The target was a nitroreductase.

Target sequence: MNTWVYRMTGGRVGGRWAYGAPVMLLTVTGRKTGQPRTTPLLYVRDGDDVVTVASKGGSAHHPKWLLNLEANPQCEVEIGREKWRMHARRATKEEKARYWPRLVEMYPDYDRYQARTARDIPVVILSPAGS

Starting minibinder: SSLEELRKIVKESIEQDYDLYMLIFMIMKVALENRDKAEEILEILNFFKKLVEKNKHKISKEELKELRKKFKKLEEVLKIFIEEEKRKKQ

Computed backbone of the complex, before any changes:
């Protein structure tokens, strides 16, 4: 690995992702159009559940994909080449408090985003459909 | 799963209100995993930069400043990868 690249990126470029939390593709149903909408999101695993953050860089407004999920919680998660049907829900306050340290360890900017906004940034739990 | 899928995600990013910081992060991860395609990924980054500038009225000044900073860093990484690939072929 090029040392300059390593130093420029804070040690994350060219190395193994130490937290094991790659990018997923989340597909939701557009609440007005019915059309599928796919967005890349960071995530962590908790057993069969996938946990992600409805941040928009500290924006005062929820991202559109969260609004779509609240209208239709059925969604699809793609990780690697595998796809799963999932059911979305917001984490409770207690669940967010439990997940937040792991999410910040994975992506420290989540703390900075939360500090920028009065909006309580939701944590979303995706569970396998058909439970 | 190809760079074609990445191009589509970038093209739709502002209209679909994606987290643009996450998209930059995704492009960086793709670059790390595909160093031999760094030139093509740089073309995607340049398209993304132009799209952001065209739509800067929809983006706060603070977000735009951060995006430009992140764009510069990613561009520098991709140029390093392009040089590395050229040296391998000599």
């Amino acid at each position: 690995m090029n040392t300059w690249v390593y130093r420029m990126t804070g040690g994350r470029v060219g190395g193994r992702w130490a937290y094991g939390a790659p990018v997923m593709l989340l597909t939701v149903t557009g609440r007005k159009t019915g059309q599928p909408r796919t967005t890349p999101l960071l995530y962590v695993r908790d057993g069969d559940d996938v946990v992600t953050v409805a941040s928009k860089g500290g924006s005062a407004h929820h991202p559109k994909w969260l609004l779509n999920l609240e209208a239709n919680p059925q969604c699809e998660v793609e990780i690697g080449r595998e796809k799963w049907r999932m059911h979305a829900r917001r984490a409770t306050k207690e669940e967010k408090a439990r997940y937040w340290p792991r999410l910040v360890e994975m992506y420290p900017d989540y703390d900075r985003y939360q500090a920028r906004t009065a909006r309580d940034i939701p944590v979303v739990i995706l569970s396998p459909a058909g439970s | 799963s190809s760079l074609e899928e990445l191009r589509k995600i970038v093209k739709e990013s502002i209209e679909q209100d994606y987290d643009l910081y996450m998209l930059i992060f995704m492009i960086m991860k793709v670059a790390l995993e595909n160093r031999d395609k760094a030139e093509e990924i740089l073309e995607i980054l340049n398209f993304f930069k132009k799209l952001v500038e065209k739509n800067k009225h929809k983006i706060s000044k603070e977000e735009l400043k951060e995006l430009r900073k992140k764009f510069k860093k990613l561009e520098e990484v991709l140029k390093i990868f392009i040089e590395e690939e050229k040296r391998k072929k000599q």

All structures and outcomes here were computed, by predicting complexes and comparing their interfaces, and none was measured.

## Candidate 1: D19->N

D19->N in the binder was expected to lower affinity sharply, so the start remained the running best. D19, in the loop between helices 1 and 2, had rested against target K56, whereas the variant could not be placed reliably. Asparagine keeps the size and drops the charge, suggesting that the charge mattered beside that lysine.

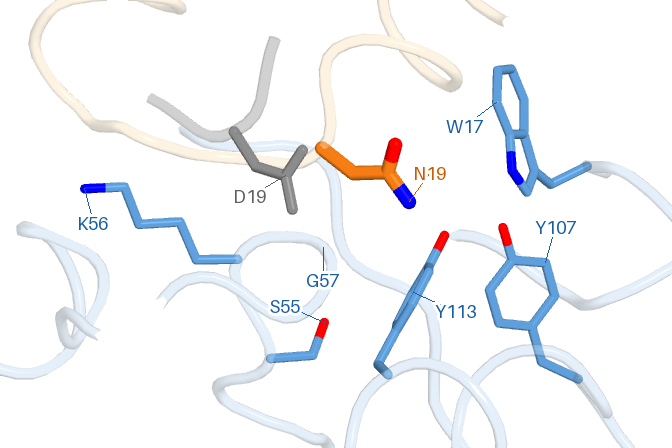
D19->N, with the old side chain in gray, the new in orange, and target residues including S55, K56 and G57 in blue. Only one of the repeated predictions is pictured each time, with dashes for its possible hydrogen bonds; the text goes by what most predictions agree on, which may be fewer bonds.

## Candidate 2: F25->S

The takeaway for F25->S was that predicted binding deteriorated, and the edit was dropped. On helix 2, F25 had lain against target W17 and L42. No dependable pose emerged with serine, which was probably too small and polar to cover those hydrophobic side chains.

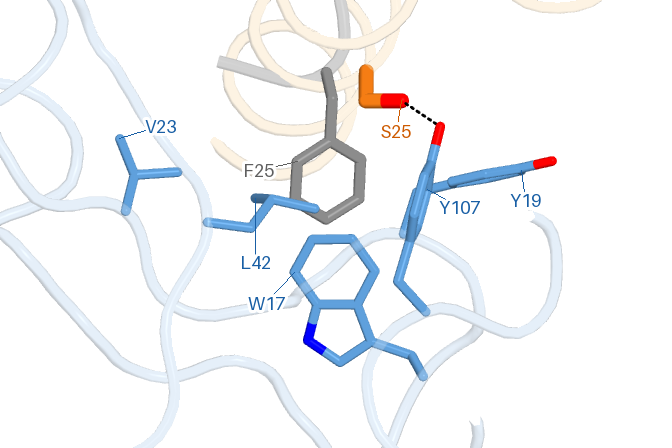
F25->S beside target W17, L42 and Y107.

## Candidate 3: D17->P

The binder with D17->P was predicted to underperform the running best by a wide margin. Loop residue D17 had touched target K56 and K64, forming a salt bridge with K56. Proline removes the charge and restricts the backbone; with the variant's placement uncertain, either could have been responsible.

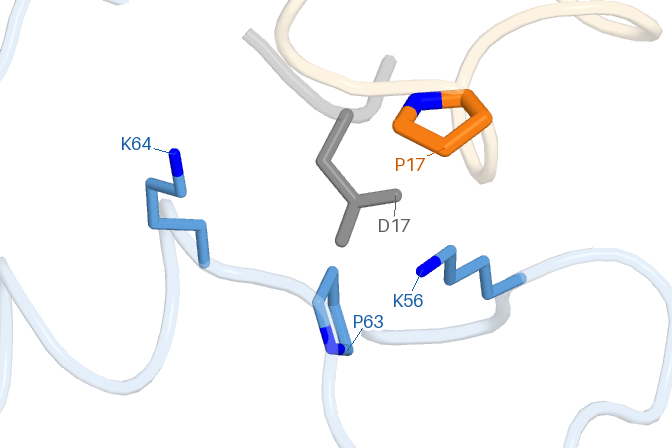
D17->P, laid onto the earlier design's pose, with target K56, P63 and K64.

## Candidate 4: E15->F

On this prediction, E15->F made binding much weaker. E15, on helix 1, had only grazed target K64, and the variant had no trustworthy pose. So slight a contact did not explain so large a loss.

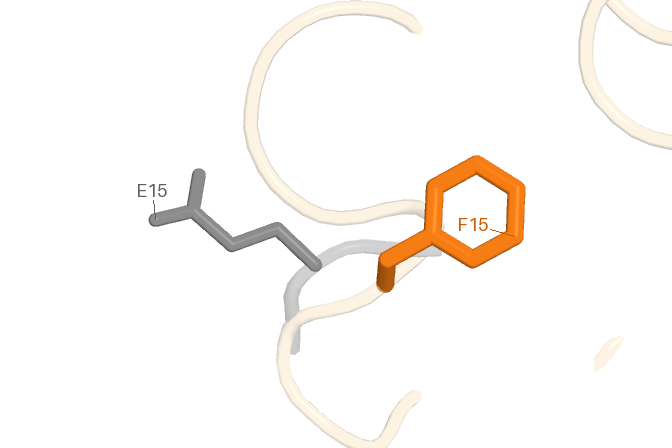
E15->F, with no target residue near enough to be drawn.

## Candidate 5: D19->S

The modelled complex bearing D19->S was likely far looser than with the running best. The loop's contact with target K56 gave way to an uncertain arrangement. Like asparagine, serine can form hydrogen bonds, so polarity alone seemed insufficient here.

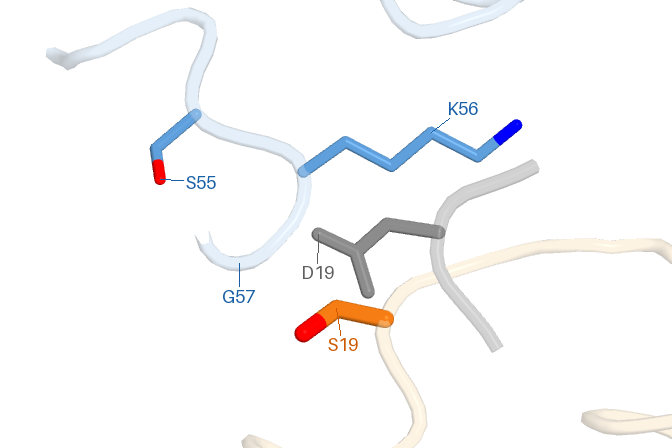
D19->S near target S55, K56 and G57.

## Candidate 6: K70->L

With K70->L in the binder, computed affinity fell. K70, on helix 4, had made no consistent contact with the target, and the variant could not be positioned with confidence. The contacts left this loss unexplained.

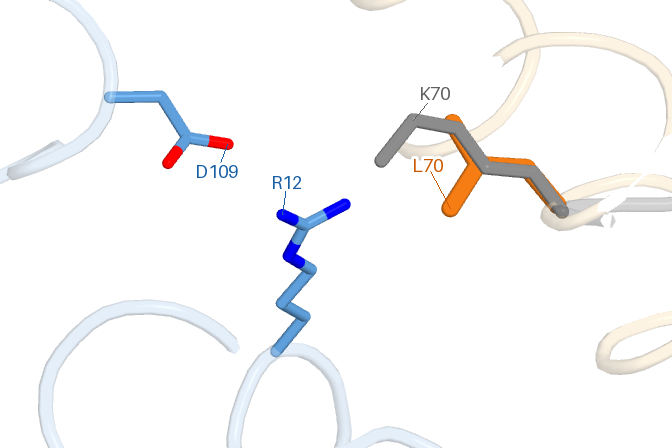
K70->L with target R12 and D109.

## Candidate 7: Q16->E

Q16->E was expected to leave affinity intact, and was not kept. On helix 1, a hydrogen bond and packing against target R37 became a salt bridge to it. Elsewhere, binder E5 left the vicinity of like-charged target E78, and binder I80 lost target V5. Exposed salt bridges often gain little over hydrogen bonds, which may explain the tie.

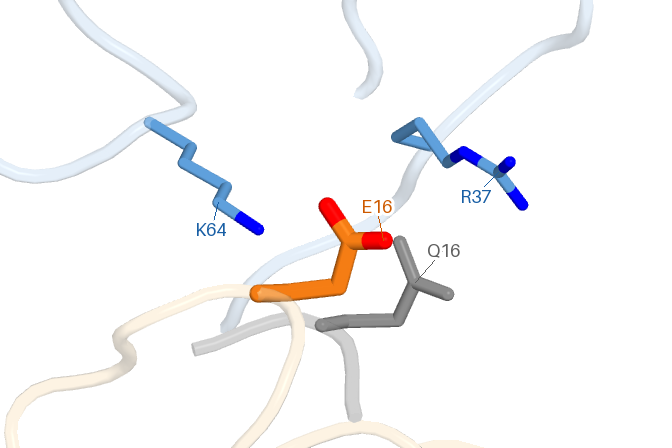
Q16->E beside target R37 and K64.

## Candidate 8: M22->N

For M22->N, the upshot was that predicted binding held steady, and methionine stayed. This helix 2 position exchanged target L42 and Y107 for P40 and L41 as the binder shifted. Binder I9 reached target L25 and binder E12 formed a salt bridge with target R37, while the binder's loop lost some packing and a hydrogen bond. Gains and losses may have cancelled.

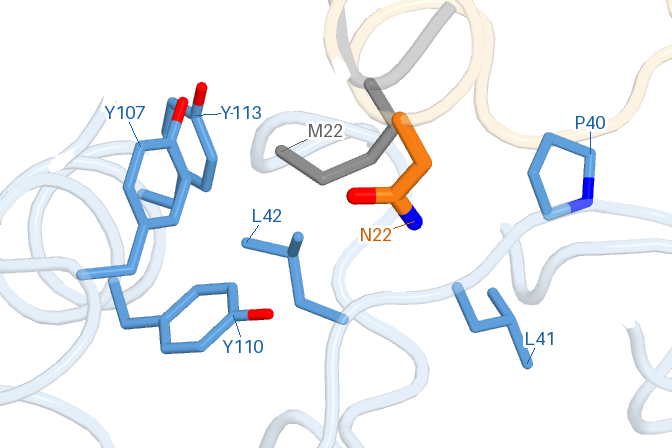
M22->N among target P40, L41, L42 and Y107.

## Candidate 9: D17->G

The binder with D17->G underperformed the running best in the prediction, and its pose was unresolved. Glycine has no side chain to replace the aspartate's contacts with target K56 and K64, and it may also have made the loop too mobile.

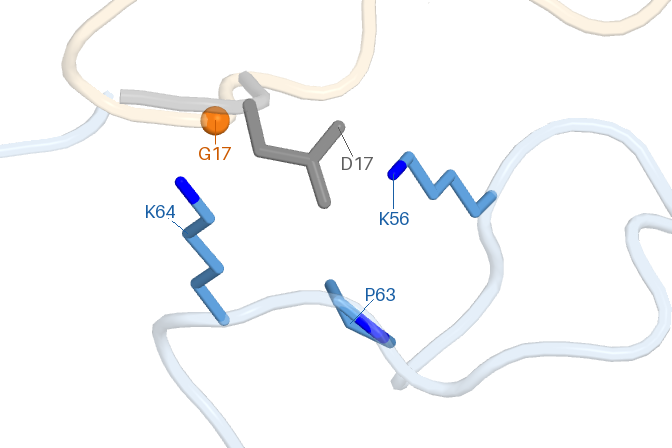
D17->G near target K56, P63 and K64.

## Candidate 10: I80->E

As modelled, I80->E made binding no different, and was not adopted. I80, on helix 4, had leaned on target W4 and V5; glutamate found no lasting partner. The binder shifted, also losing packing from its Q16 to target R37 and its E76 to target M8. The isoleucine's hydrophobic contact apparently contributed little.

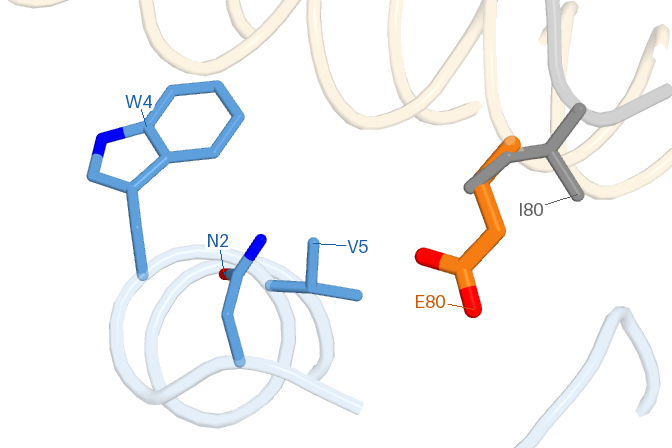
I80->E with target N2, W4 and V5.

## Candidate 11: D19->Y

The complex with D19->Y was predicted to be far looser than with the running best. Where aspartate had sat against target K56, tyrosine yielded no credible pose. Bulk may have hurt, but the loss of negative charge was common to all three replacements at this loop position.

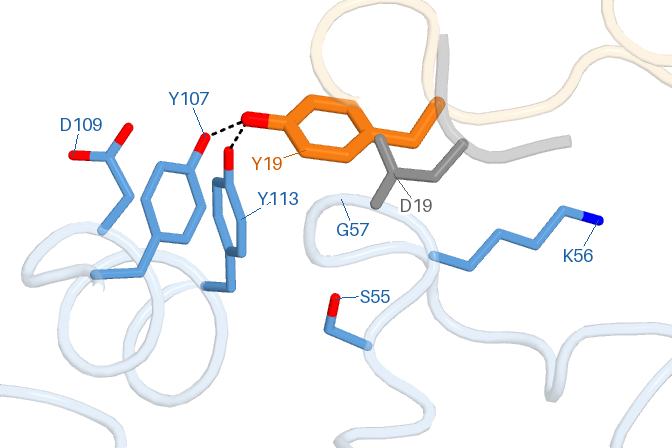
D19->Y amid target K56, G57, Y107 and Y113.

## Candidate 12: K29->Y

When the binder carried K29->Y, its computed affinity held steady, and the start remained the running best. On helix 2, a glancing contact with target V23 became ring packing against target A21. Binder D17, E76 and I80 each lost some packing, perhaps offsetting the gain.

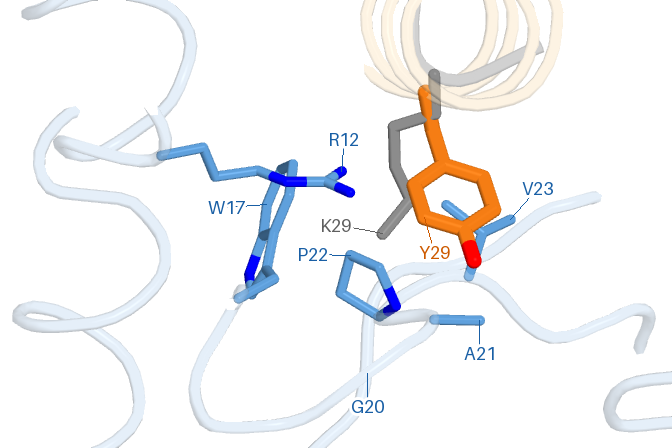
K29->Y near target G20, A21, P22 and V23.

## Candidate 13: M26->Y

M26->Y was expected to raise affinity greatly, and this candidate became the running best. From helix 2, tyrosine met the same target residues as methionine: V23, L25 and P40. A broad, rigid ring plausibly covered this hydrophobic strand surface better than a flexible chain.

Binder I9 also gained target L25 and binder E12 paired with target R37, while binder V77 lost target V5. Both gains had appeared with M22->N without a net benefit, which pointed toward the ring itself.

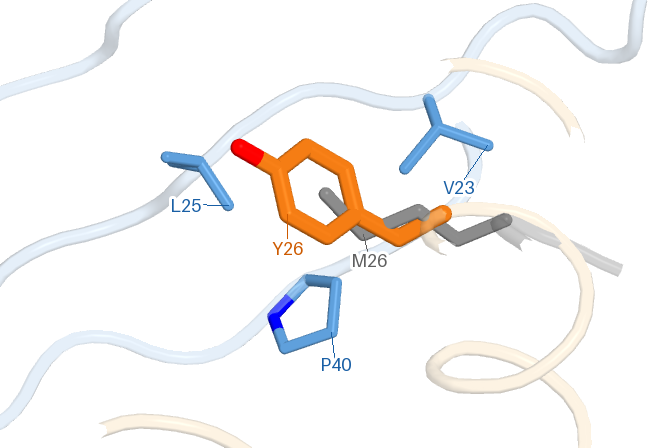
M26->Y against target V23, L25 and P40.

## Candidate 14: I9->V

The takeaway for I9->V was that modelled binding deteriorated, so isoleucine stayed. From helix 1, I9 had spanned target L25, T38 and P40; valine, one carbon shorter, reached only P40. Binder E5 picked up target L25, but apparently could not make up for the lost hydrophobic coverage.

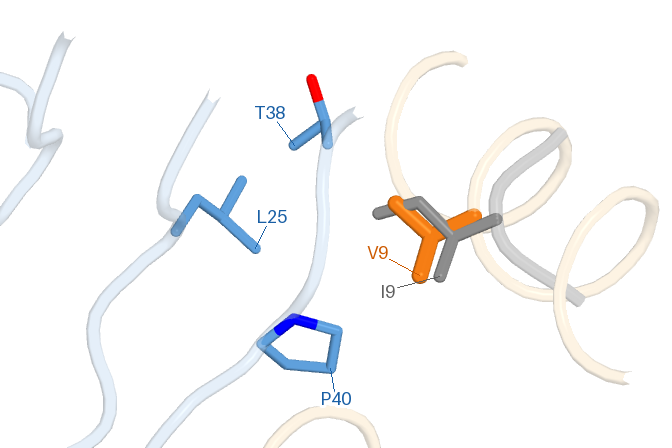
I9->V with target L25, T38 and P40.

## Candidate 15: L23->V

The binder with L23->V was predicted to outbind the running best, and the edit was carried forward alongside Y26. On helix 2, leucine had pressed against target P40, which valine only brushed. Meanwhile, binder D19 gained a hydrogen bond to the backbone of target G57. The smaller side chain may have let the neighboring loop settle more favorably.

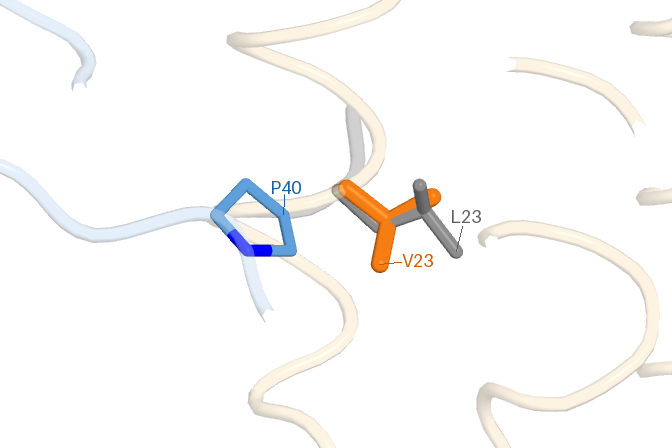
L23->V beside target P40.

## Candidate 16: D17->N

On this prediction, D17->N made binding weaker, and it was set aside. In the loop, asparagine still lay against target K56, but a hydrogen bond replaced the salt bridge and the contact with target K64 disappeared. Together with the proline and glycine results, this argued for a negative charge near those lysines.

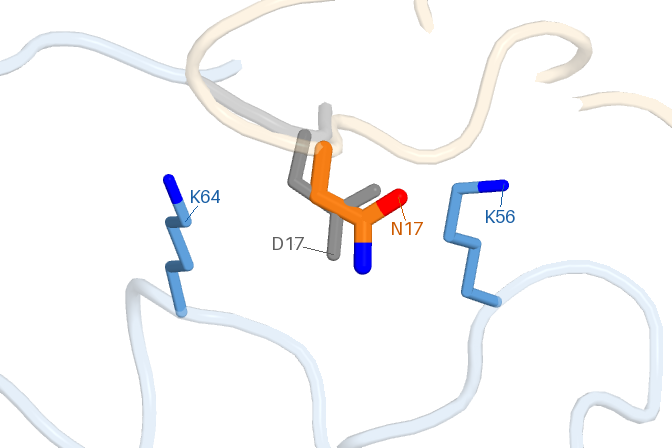
D17->N with target K56 and K64.

## Candidate 17: E76->K

The modelled complex bearing E76->K was likely no different in strength from the running best, which kept its glutamate. E76, on helix 4, had rested on target M8, whereas lysine scarcely reached it. Neither that contact nor the sign of the charge seemed important.

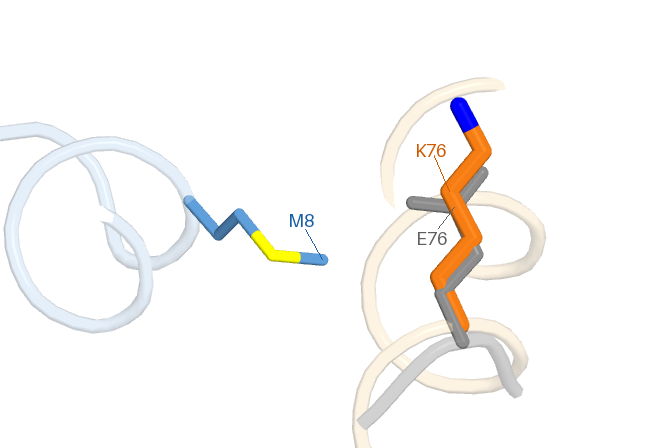
E76->K beside target M8.

## Candidate 18: E84->L

With E84->L in the binder, predicted affinity held steady, and the edit was not retained. Neither side chain engaged the target consistently from this helix 4 position, so the added hydrophobic surface presumably had nothing to cover.

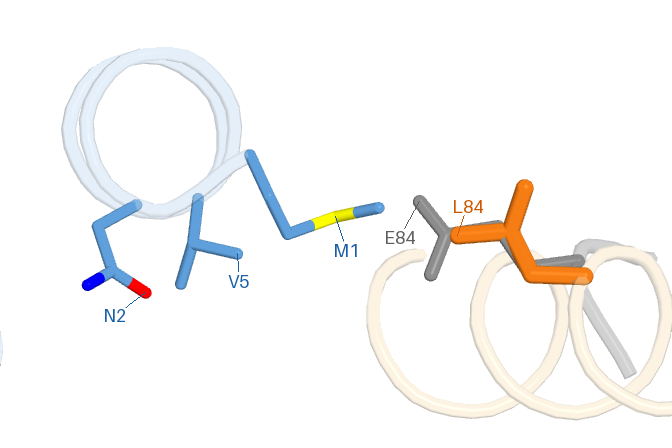
E84->L near target M1, N2 and V5.

## The overall best

Candidate 15, carrying M26->Y and L23->V, ranked highest in the series. Its interface was modelled with confidence, and it was predicted to bind far better than the start.

Final sequence: SSLEELRKIVKESIEQDYDLYMVIFYIMKVALENRDKAEEILEILNFFKKLVEKNKHKISKEELKELRKKFKKLEEVLKIFIEEEKRKKQ

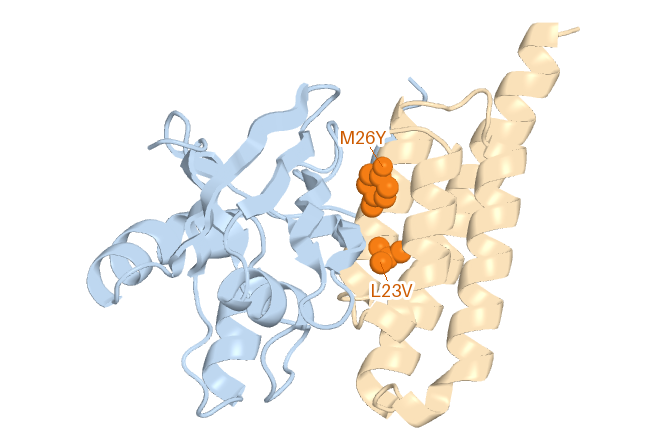
The whole final complex, with the target in pale blue, the binder in pale orange, and the changed binder side chains V23 and Y26 as orange spheres.

## What this target wants

The predictions favored aspartates at binder positions 17 and 19, in the loop facing target K56, G57 and K64. Every replacement tried there was uncharged and lowered predicted affinity, even the closely matched asparagine. Between them, binder Y18 hydrogen-bonded to the backbone of target T38, though no edit tested it.

Over the hydrophobic surface of target V23, L25, P40 and L42, the predictions favored tyrosine at binder position 26, phenylalanine at 25 and the reach of isoleucine at 9. Larger was not always better, since position 23 preferred valine to leucine. The edits tried at binder positions 16, 22, 29, 76, 80 and 84 made little difference.

The predictions argued against neutralizing the binder's loop aspartates, shrinking its I9 or F25, and, for reasons the contacts did not reveal, making the hydrophobic edits E15->F and K70->L.